# Side-chain edits in a minibinder for an HD-GYP domain-containing protein

The target was an HD-GYP domain-containing protein: MILSRNRPMSDIIPEQPTLDPLFIALGERCAETHEHCGRVGRLAWMLGSACGLPANELGLLAAAARFHDIGKIGIPDAVLHKPGRLDAEERELMMTHSERGERIFAAVRCGDAGVVATAIRHHHEWFDGAGYPDGLHGEQIPLLSRIVNLADSYDAMASTRPYQRPRTHGDIMRIMREERGRKSDPRLFDLFEQLTQQQA

The starting minibinder was: MKKLIVQLEESPADIRVFSATLEEALEVHRKYKGKEVDFILQDEEGNAFAQNGKGYGAITLDDIAQMVIDGLSEEEIFNILEKAMF

A model of the two together, with the target as the first chain:
């Protein structure tokens, strides 16, 4: 008996809980963060695809990228929207968004929510161990977190910010090359540089 | 064996990624017109070929649908996609 070639559409497209209310809430809290997370998602898709991630991990990456900053819901207005530099106490409070985001996403009831939550927790870890919240280094940092970290770094420099004009692609790559192996995974940086050199 | 991986964005928070045959990917593309549907072709080693991404790919799912209409086999289409790098 020849098996069916094609699955029904309902079996092709994986079912998942709706996260629209959560993402809309982020946008109501901070429209800049909402748009930032969307752009980070597109960069993460490019980089994760080039890393050869299988479909299930690319799906987890998509969630981690979209929700990496969801913990900003818990950051007070005075810190979240402060023009200029944060002092040490304000910086410590802002840094909690990674742990807050982990906590928020861990409440999603689907099979791999814990993987995404962990990726969110560590998206500010630095490859050399100088990041937060746990000071993980190298491959102790989840791969999804390392991908989001690089995409996040790029978008932060490419986007309009208070008191700062967007940087050009060339300037961003120059800055990120100086951070290669310290902030970002050097293999991921090299891959990203290769993927984007024909677009400059 | 090479695989086709599809990303379907129904909304900014509703992103689904799945493996699909060529026919399945085209059916998703047709059904979800007006939504963001992207794809990659991966080999067994994970190397990515051709993307219909936002600003990344040169070959779209519309182009692939036209290739099918023009009578190209799946093998011929995958060979074209394999040569169309980022």
């Amino acid at each position: 008996m020849i098996l069916s070639r094609n699955r029904p559409m309902s079996d092709i497209i994986p079912e998942q809980p709706t996260l629209d209310p959560l993402f809309i809430a982020l946008g109501e809290r901070c429209a800049e963060t909402h748009e930032h997370c969307g752009r980070v998602g597109r960069l993460a898709w490019m980089l994760g695809s080039a890393c050869g991630l299988p479909a299930n991990e690319l799906g987890l990456l998509a969630a981690a990228a979209r929700f990496h900053d969801i913990g900003k819901i818990g950051i007070p207005d005075a810190v979240l929207h402060k023009p200029g530099r944060l002092d040490a106490e304000e910086r410590e409070l802002m840094m909690t968004h990674s742990e807050r985001g982990e906590r928020i996403f861990a409440a999603v009831r689907c099979g791999d929510a814990g993987v995404v939550a962990t990726a969110i927790r560590h998206h500010h870890e630095w490859f050399d161990g100088a990041g937060y919240p746990d000071g993980l280094h190298g491959e102790q940092i989840p791969l999804l977190s390392r991908i989001v970290n690089l995409a996040d770094s790029y978008d932060a420099m490419a986007s309009t910010r208070p008191y700062q004009r967007p940087r050009t692609h060339g300037d961003i790559m120059r800055i990120m090359r100086e951070e290669r192996g310290r902030k970002s995974d050097p293999r991921l940086f090299d891959l990203f540089e290769q993927l984007t050199q024909q677009q400059a | 064996m090479k695989k086709l991986i599809v990303q379907l964005e129904e909304s900014p928070a509703d992103i689904r990624v799945f493996s699909a045959t060529l026919e399945e990917a085209l059916e998703v593309h047709r059904k979800y017109k007006g939504k963001e549907v992207d794809f990659i072709l991966q080999d067994e080693e994970g190397n990515a070929f051709a993307q219909n991404g936002k600003g990344y790919g040169a070959i779209t799912l519309d182009d692939i649908a036209q290739m099918v209409i023009d009578g190209l086999s799946e093998e011929e289409i995958f060979n074209i996609l394999e040569k169309a790098m980022f």

All structures and binding outcomes described here were predicted by computation, and none was measured experimentally.

## The strands and the target's N-terminal loop

Step 1 changed aspartate 14 to valine, arginine 16 to threonine and aspartate 38 to isoleucine. Computed binding fell sharply. These strand residues had served two sites: Asp14 and Arg16 engaged the target's loop between Ile13 and Gln16, while Asp38 hydrogen-bonded to target Trp45. The variant could not be placed reliably, perhaps because it had lost polar anchors at both.

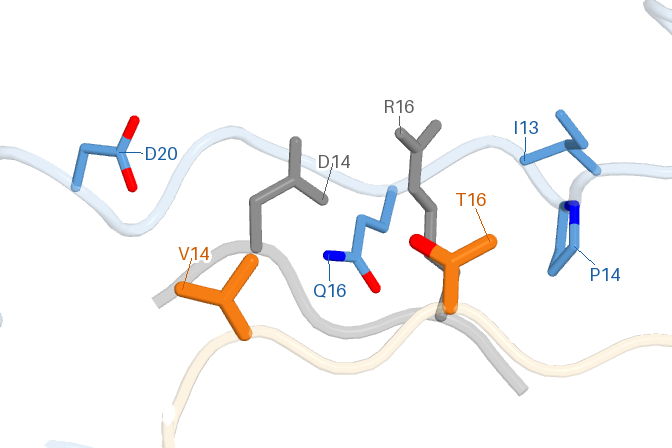
Arginine 16 to threonine and aspartate 14 to valine, overlaid on the earlier pose, with old side chains gray, new ones orange, and target Ile13, Pro14, Gln16 and Asp20 blue. The close-ups each come from a single predicted structure, whose polar contacts are dashed; some don't hold up in repeat predictions, and the text doesn't count them.

Step 2 combined arginine 16 to glutamate, tyrosine 32 to tryptophan and alanine 48 to leucine, and the calculation strongly disfavored it. Arg16 had lain along target Ile13, Pro14 and Gln16, with Tyr32 also meeting Ile13. No dependable complex emerged. Glutamate may suit this loop poorly, given target Glu15, although either enlarged side chain could also have interfered.

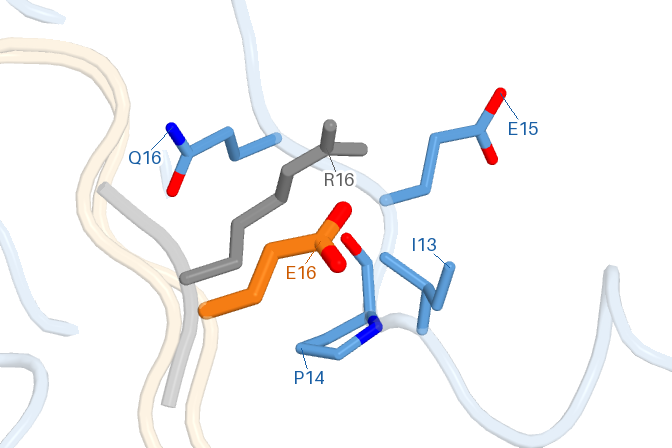
Arginine 16 to glutamate, overlaid on the earlier pose beside target Ile13 through Gln16.

Step 3, glutamine 7 to valine, was expected to hurt greatly. Gln7, on the first strand, had rested against target Trp45, and with valine the binding arrangement became uncertain. A side chain that branches next to the backbone may fit badly beside that ring.

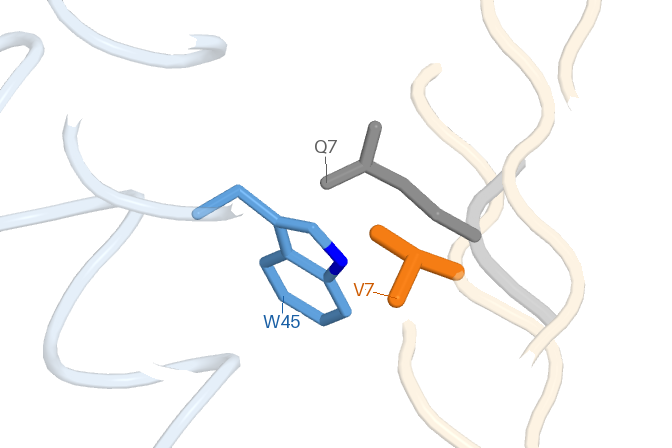
Glutamine 7 to valine beside target Trp45.

Step 4 changed aspartate 14 to asparagine, and computed binding went up. Asp14 had hydrogen-bonded to target Gln16, whereas Asn14 only grazed Gln16 and Asp20, so the contacts alone did not explain the gain. Removing a negative charge near target Asp20 may have helped. This variant replaced the starting design as the incumbent, the basis for further edits.

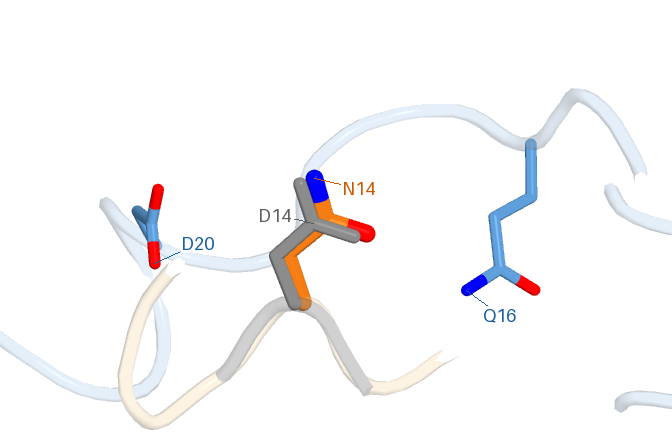
Aspartate 14 to asparagine near target Gln16 and Asp20.

Step 5, valine 28 to tyrosine, made the design much less likely to bind, by the model. Val28, on the first helix, had nestled against target Met9 and Ile13. The variant had no credible placement, suggesting that this hydrophobic patch lacked room for a large ring.

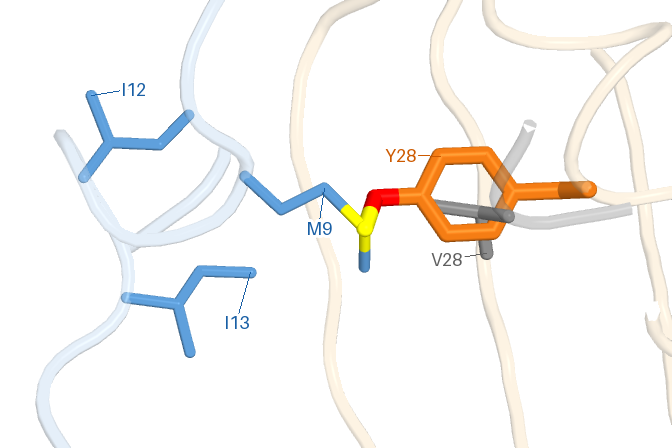
Valine 28 to tyrosine among target Met9, Ile12 and Ile13.

Step 6 changed isoleucine 5 to alanine, alanine 13 to isoleucine and valine 28 to alanine. It was heavily disfavored, and the model settled on no clear complex. Ile5 had contacted target Ala55 and Leu58, and Ala13 had sat among target Leu19, Asp20, Phe23 and Phe67. Crowding at position 13, or lost hydrophobic surface at 5 and 28, could have been responsible.

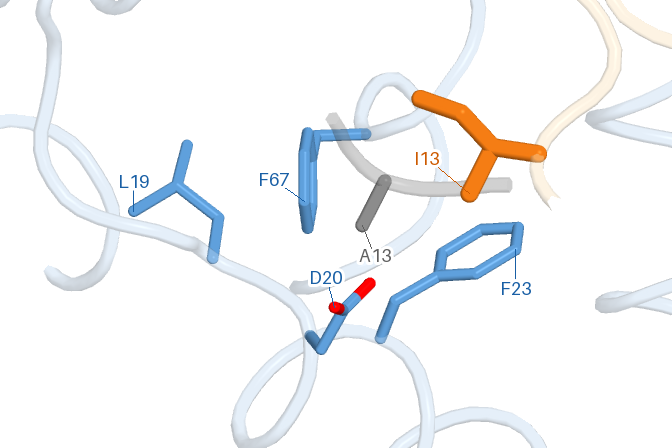
Alanine 13 to isoleucine, overlaid on the earlier pose among target Leu19, Asp20, Phe23 and Phe67.

## The target's helical face

Step 7 changed isoleucine 15 to methionine, asparagine 47 to arginine and glutamine 51 to proline. The calculation favored the set, which joined the incumbent. Met15 kept the contacts with target Ala62 and Arg66 but not a backbone hydrogen bond to Gln16. In the binder's loop, Arg47 newly reached target Gly52, while Pro51 had no lasting partner. A hydrogen bond to the backbone of target Leu53 passed from binder Gln42 to the backbone of Ala48. The loop may have seated better, though no single edit could be credited.

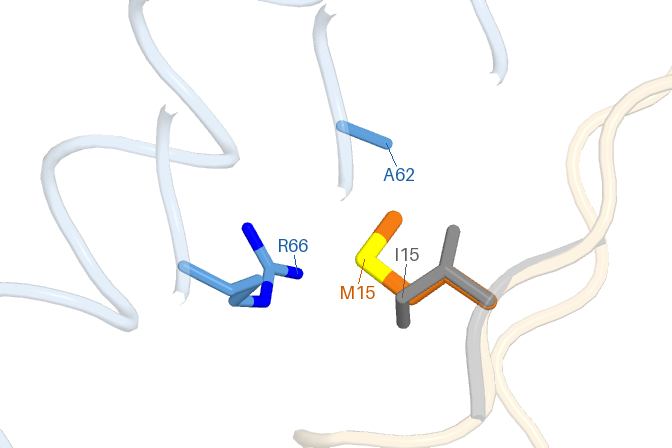
Isoleucine 15 to methionine beside target Ala62 and Arg66.

Step 8 brought isoleucine 40 to alanine, phenylalanine 49 to lysine and alanine 84 to glutamate. Computed binding rose, and all three were carried forward. Ile40, on the third strand, had pressed against target Trp45 and Ser49, which Ala40 merely brushed. Lys49 skimmed target Ser49, and Glu84 stayed off the interface. Although binder Leu8 loosened from target Ile13, binder Ile5, Asp38 and Pro51 gained contacts with target Pro54, Trp45 and Ala50, respectively. One possibility is that a smaller residue let its neighbors settle closer.

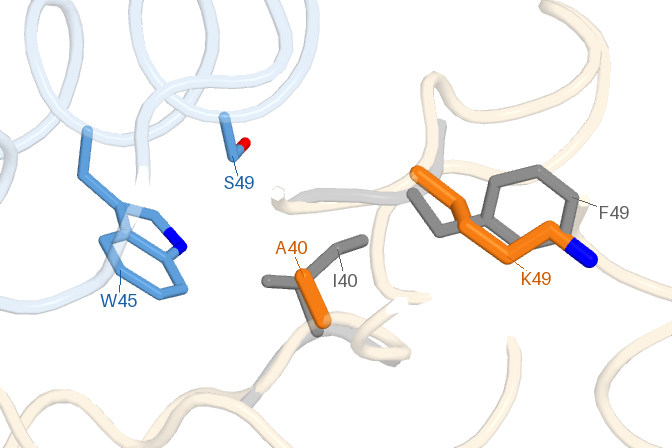
Isoleucine 40 to alanine and phenylalanine 49 to lysine near target Trp45 and Ser49.

## The polar contacts and the rim

Step 9 changed leucine 8 to phenylalanine, glutamate 9 to lysine and alanine 50 to isoleucine, a set expected to hurt. Phe8 reached target Ile13, but Ile50 lost the contact with the target's own Ala50. Glu9 had formed a salt bridge with target Arg66, and lysine put a like charge there instead, a plausible source of the penalty.

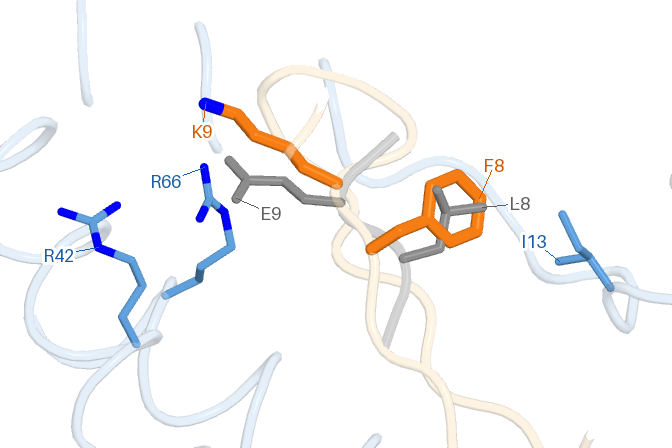
Glutamate 9 to lysine and leucine 8 to phenylalanine, with target Ile13, Arg42 and Arg66.

Step 10 combined glutamine 7 to alanine, asparagine 14 to aspartate and glutamate 36 to tyrosine. Computed binding was essentially unchanged, and the incumbent stayed. Ala7 still met target Trp45. Asp14 lacked the hydrogen bonds that Asn14 by then made to target Gln16 and Asp20, while Tyr36 leaned on target Arg42. A loss and a gain may have canceled.

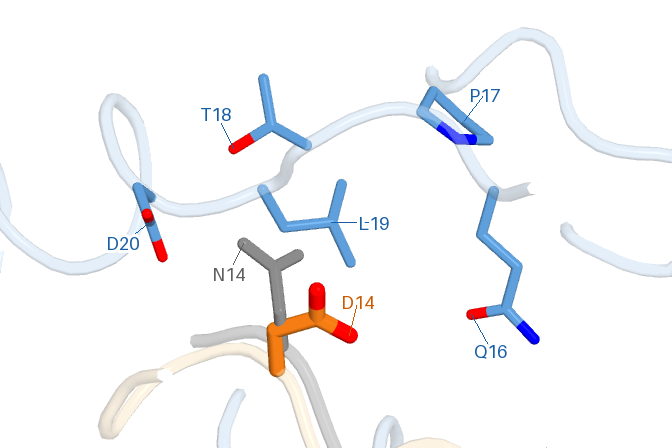
Asparagine 14 to aspartate beside target Gln16 through Asp20.

Step 11 changed serine 11 to tyrosine, glutamate 23 to tryptophan and glutamate 36 to aspartate. The model judged binding less likely. Tyr11 gave up the serine's hydrogen bond to target Asp20, Asp36 lost a faint contact with target Arg42, and Trp23 only skimmed target Met1 and Arg5. The new rings apparently offered little in exchange.

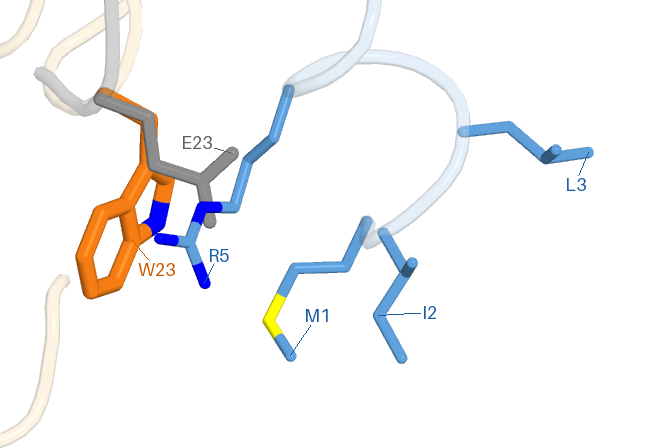
Glutamate 23 to tryptophan near target Met1, Ile2, Leu3 and Arg5.

With glutamate 9 to aspartate, glutamate 27 to isoleucine and tyrosine 32 to leucine, step 12 lowered computed binding. Asp9 kept the charge but lost the salt bridge to target Arg66, presumably for want of reach. Binder position 27 traded target Met9 for Arg7 and Ile12, and position 32 traded Ile13 for Met9, so that rearrangement may also have contributed.

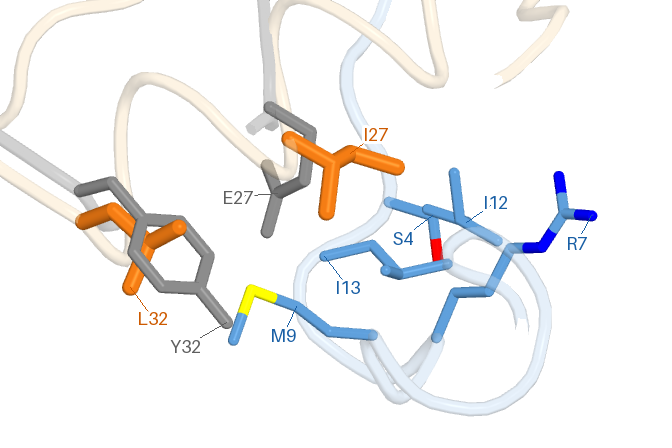
Glutamate 27 to isoleucine and tyrosine 32 to leucine near target Arg7, Met9, Ile12 and Ile13.

## Around target Trp45 and beyond the contact surface

Step 13 changed glutamine 7 to isoleucine, aspartate 38 to glutamine and arginine 47 to lysine. The calculation disfavored it. The contacts gave no clear reason: Ile7 still touched target Trp45, Gln38 hydrogen-bonded to it, and Lys47 remained against target Gly52. Isoleucine does branch like the valine of step 3, however, and may have shared its drawback.

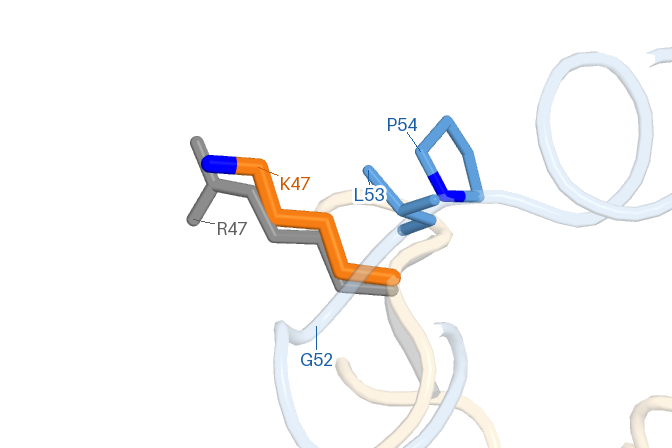
Arginine 47 to lysine beside target Gly52, Leu53 and Pro54.

Step 14, isoleucine 69 to glutamate, left computed binding about level and was not retained. Neither side chain engaged the target from this position on the binder's second helix, which probably explains the indifference to so large a chemical change.

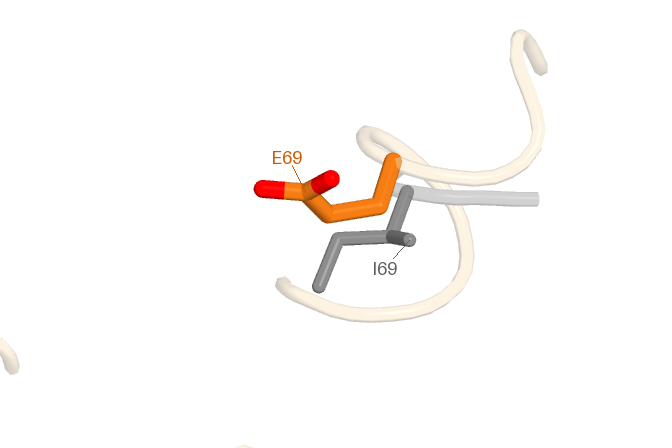
Isoleucine 69 to glutamate, with no target residue near enough to draw.

Step 15 changed alanine 40 to methionine, alanine 48 to methionine and proline 51 to threonine. Computed binding dropped steeply, leaving no trustworthy complex. Ala40 had lain near target Trp45, Ala48 against target Ser49 and Gly52, and Pro51 against target Ala50 and Leu195. The methionines may have crowded this close approach, and removing proline may have slackened the loop.

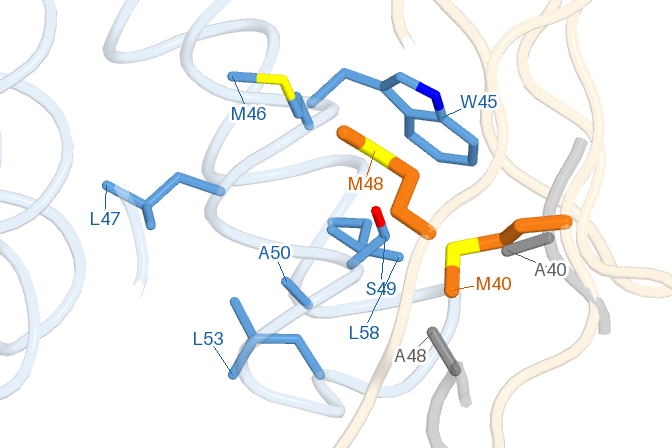
Alanine 48 to methionine and alanine 40 to methionine, overlaid on the earlier pose near target Trp45, Ser49, Ala50 and Leu53.

Step 16 changed valine 17, serine 19 and alanine 50 each to tyrosine, and binding became far less likely, by the model. Tyr17 added target Trp45 and Ala62 to the valine's partners Ala55, Leu58 and Gly59, and Tyr19 hydrogen-bonded to the Ala55 backbone. Yet Tyr50 left the target, binder Ile5 lost target Pro54, and binder Tyr56 lost Trp45. Bulk on the second strand may have made new contacts at the expense of more useful ones.

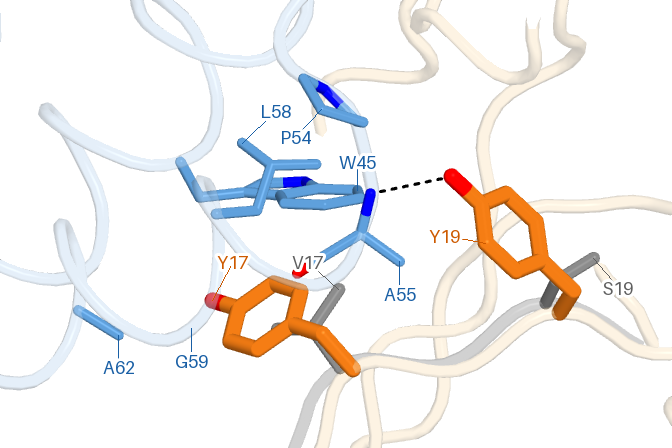
Valine 17 to tyrosine and serine 19 to tyrosine near target Trp45, Ala55, Leu58 and Ala62.

## The whole interface

The best design was the incumbent from step 8, which combined the edits of steps 4, 7 and 8 and had far better predicted binding than the start: MKKLIVQLEESPANMRVFSATLEEALEVHRKYKGKEVDFALQDEEGRAKAPNGKGYGAITLDDIAQMVIDGLSEEEIFNILEKEMF

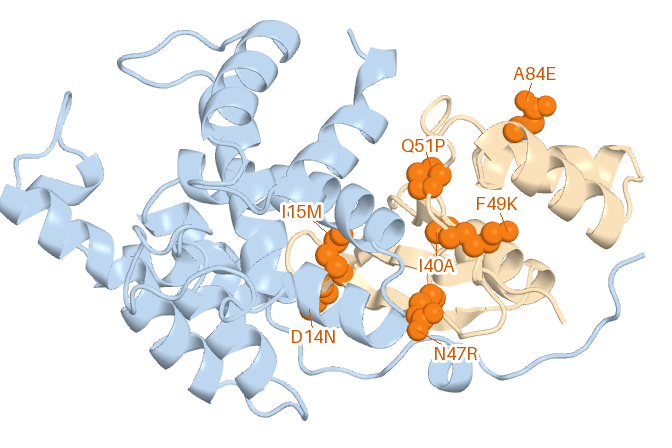
The final complex, with the target pale blue, the binder pale orange and side chains that differ from the start as orange spheres.

The predictions favored a binder that held both the target's N-terminal loop and its helices. Binder Arg16, Phe18, Val28 and Tyr32 cradled the loop's hydrophobic residues, and Glu24 paired with target Arg7. Nonpolar Ile5, Met15 and Val17 covered the helical face, while Gln7, Asp38 and Tyr56 surrounded target Trp45. Among polar positions, the model preferred a glutamate at 9 to reach target Arg66, and neutral hydrogen-bonding residues at 11 and 14 beside target Asp20. The favored design kept alanine at 13, 40, 48 and 50.

The predictions argued against valine at 7 and tyrosine at 28, each tested alone. Less certainly, because the edits came in groups, they argued against replacing Arg16, shortening Glu9 or reversing its charge, and adding bulk at Val17 or those four alanines.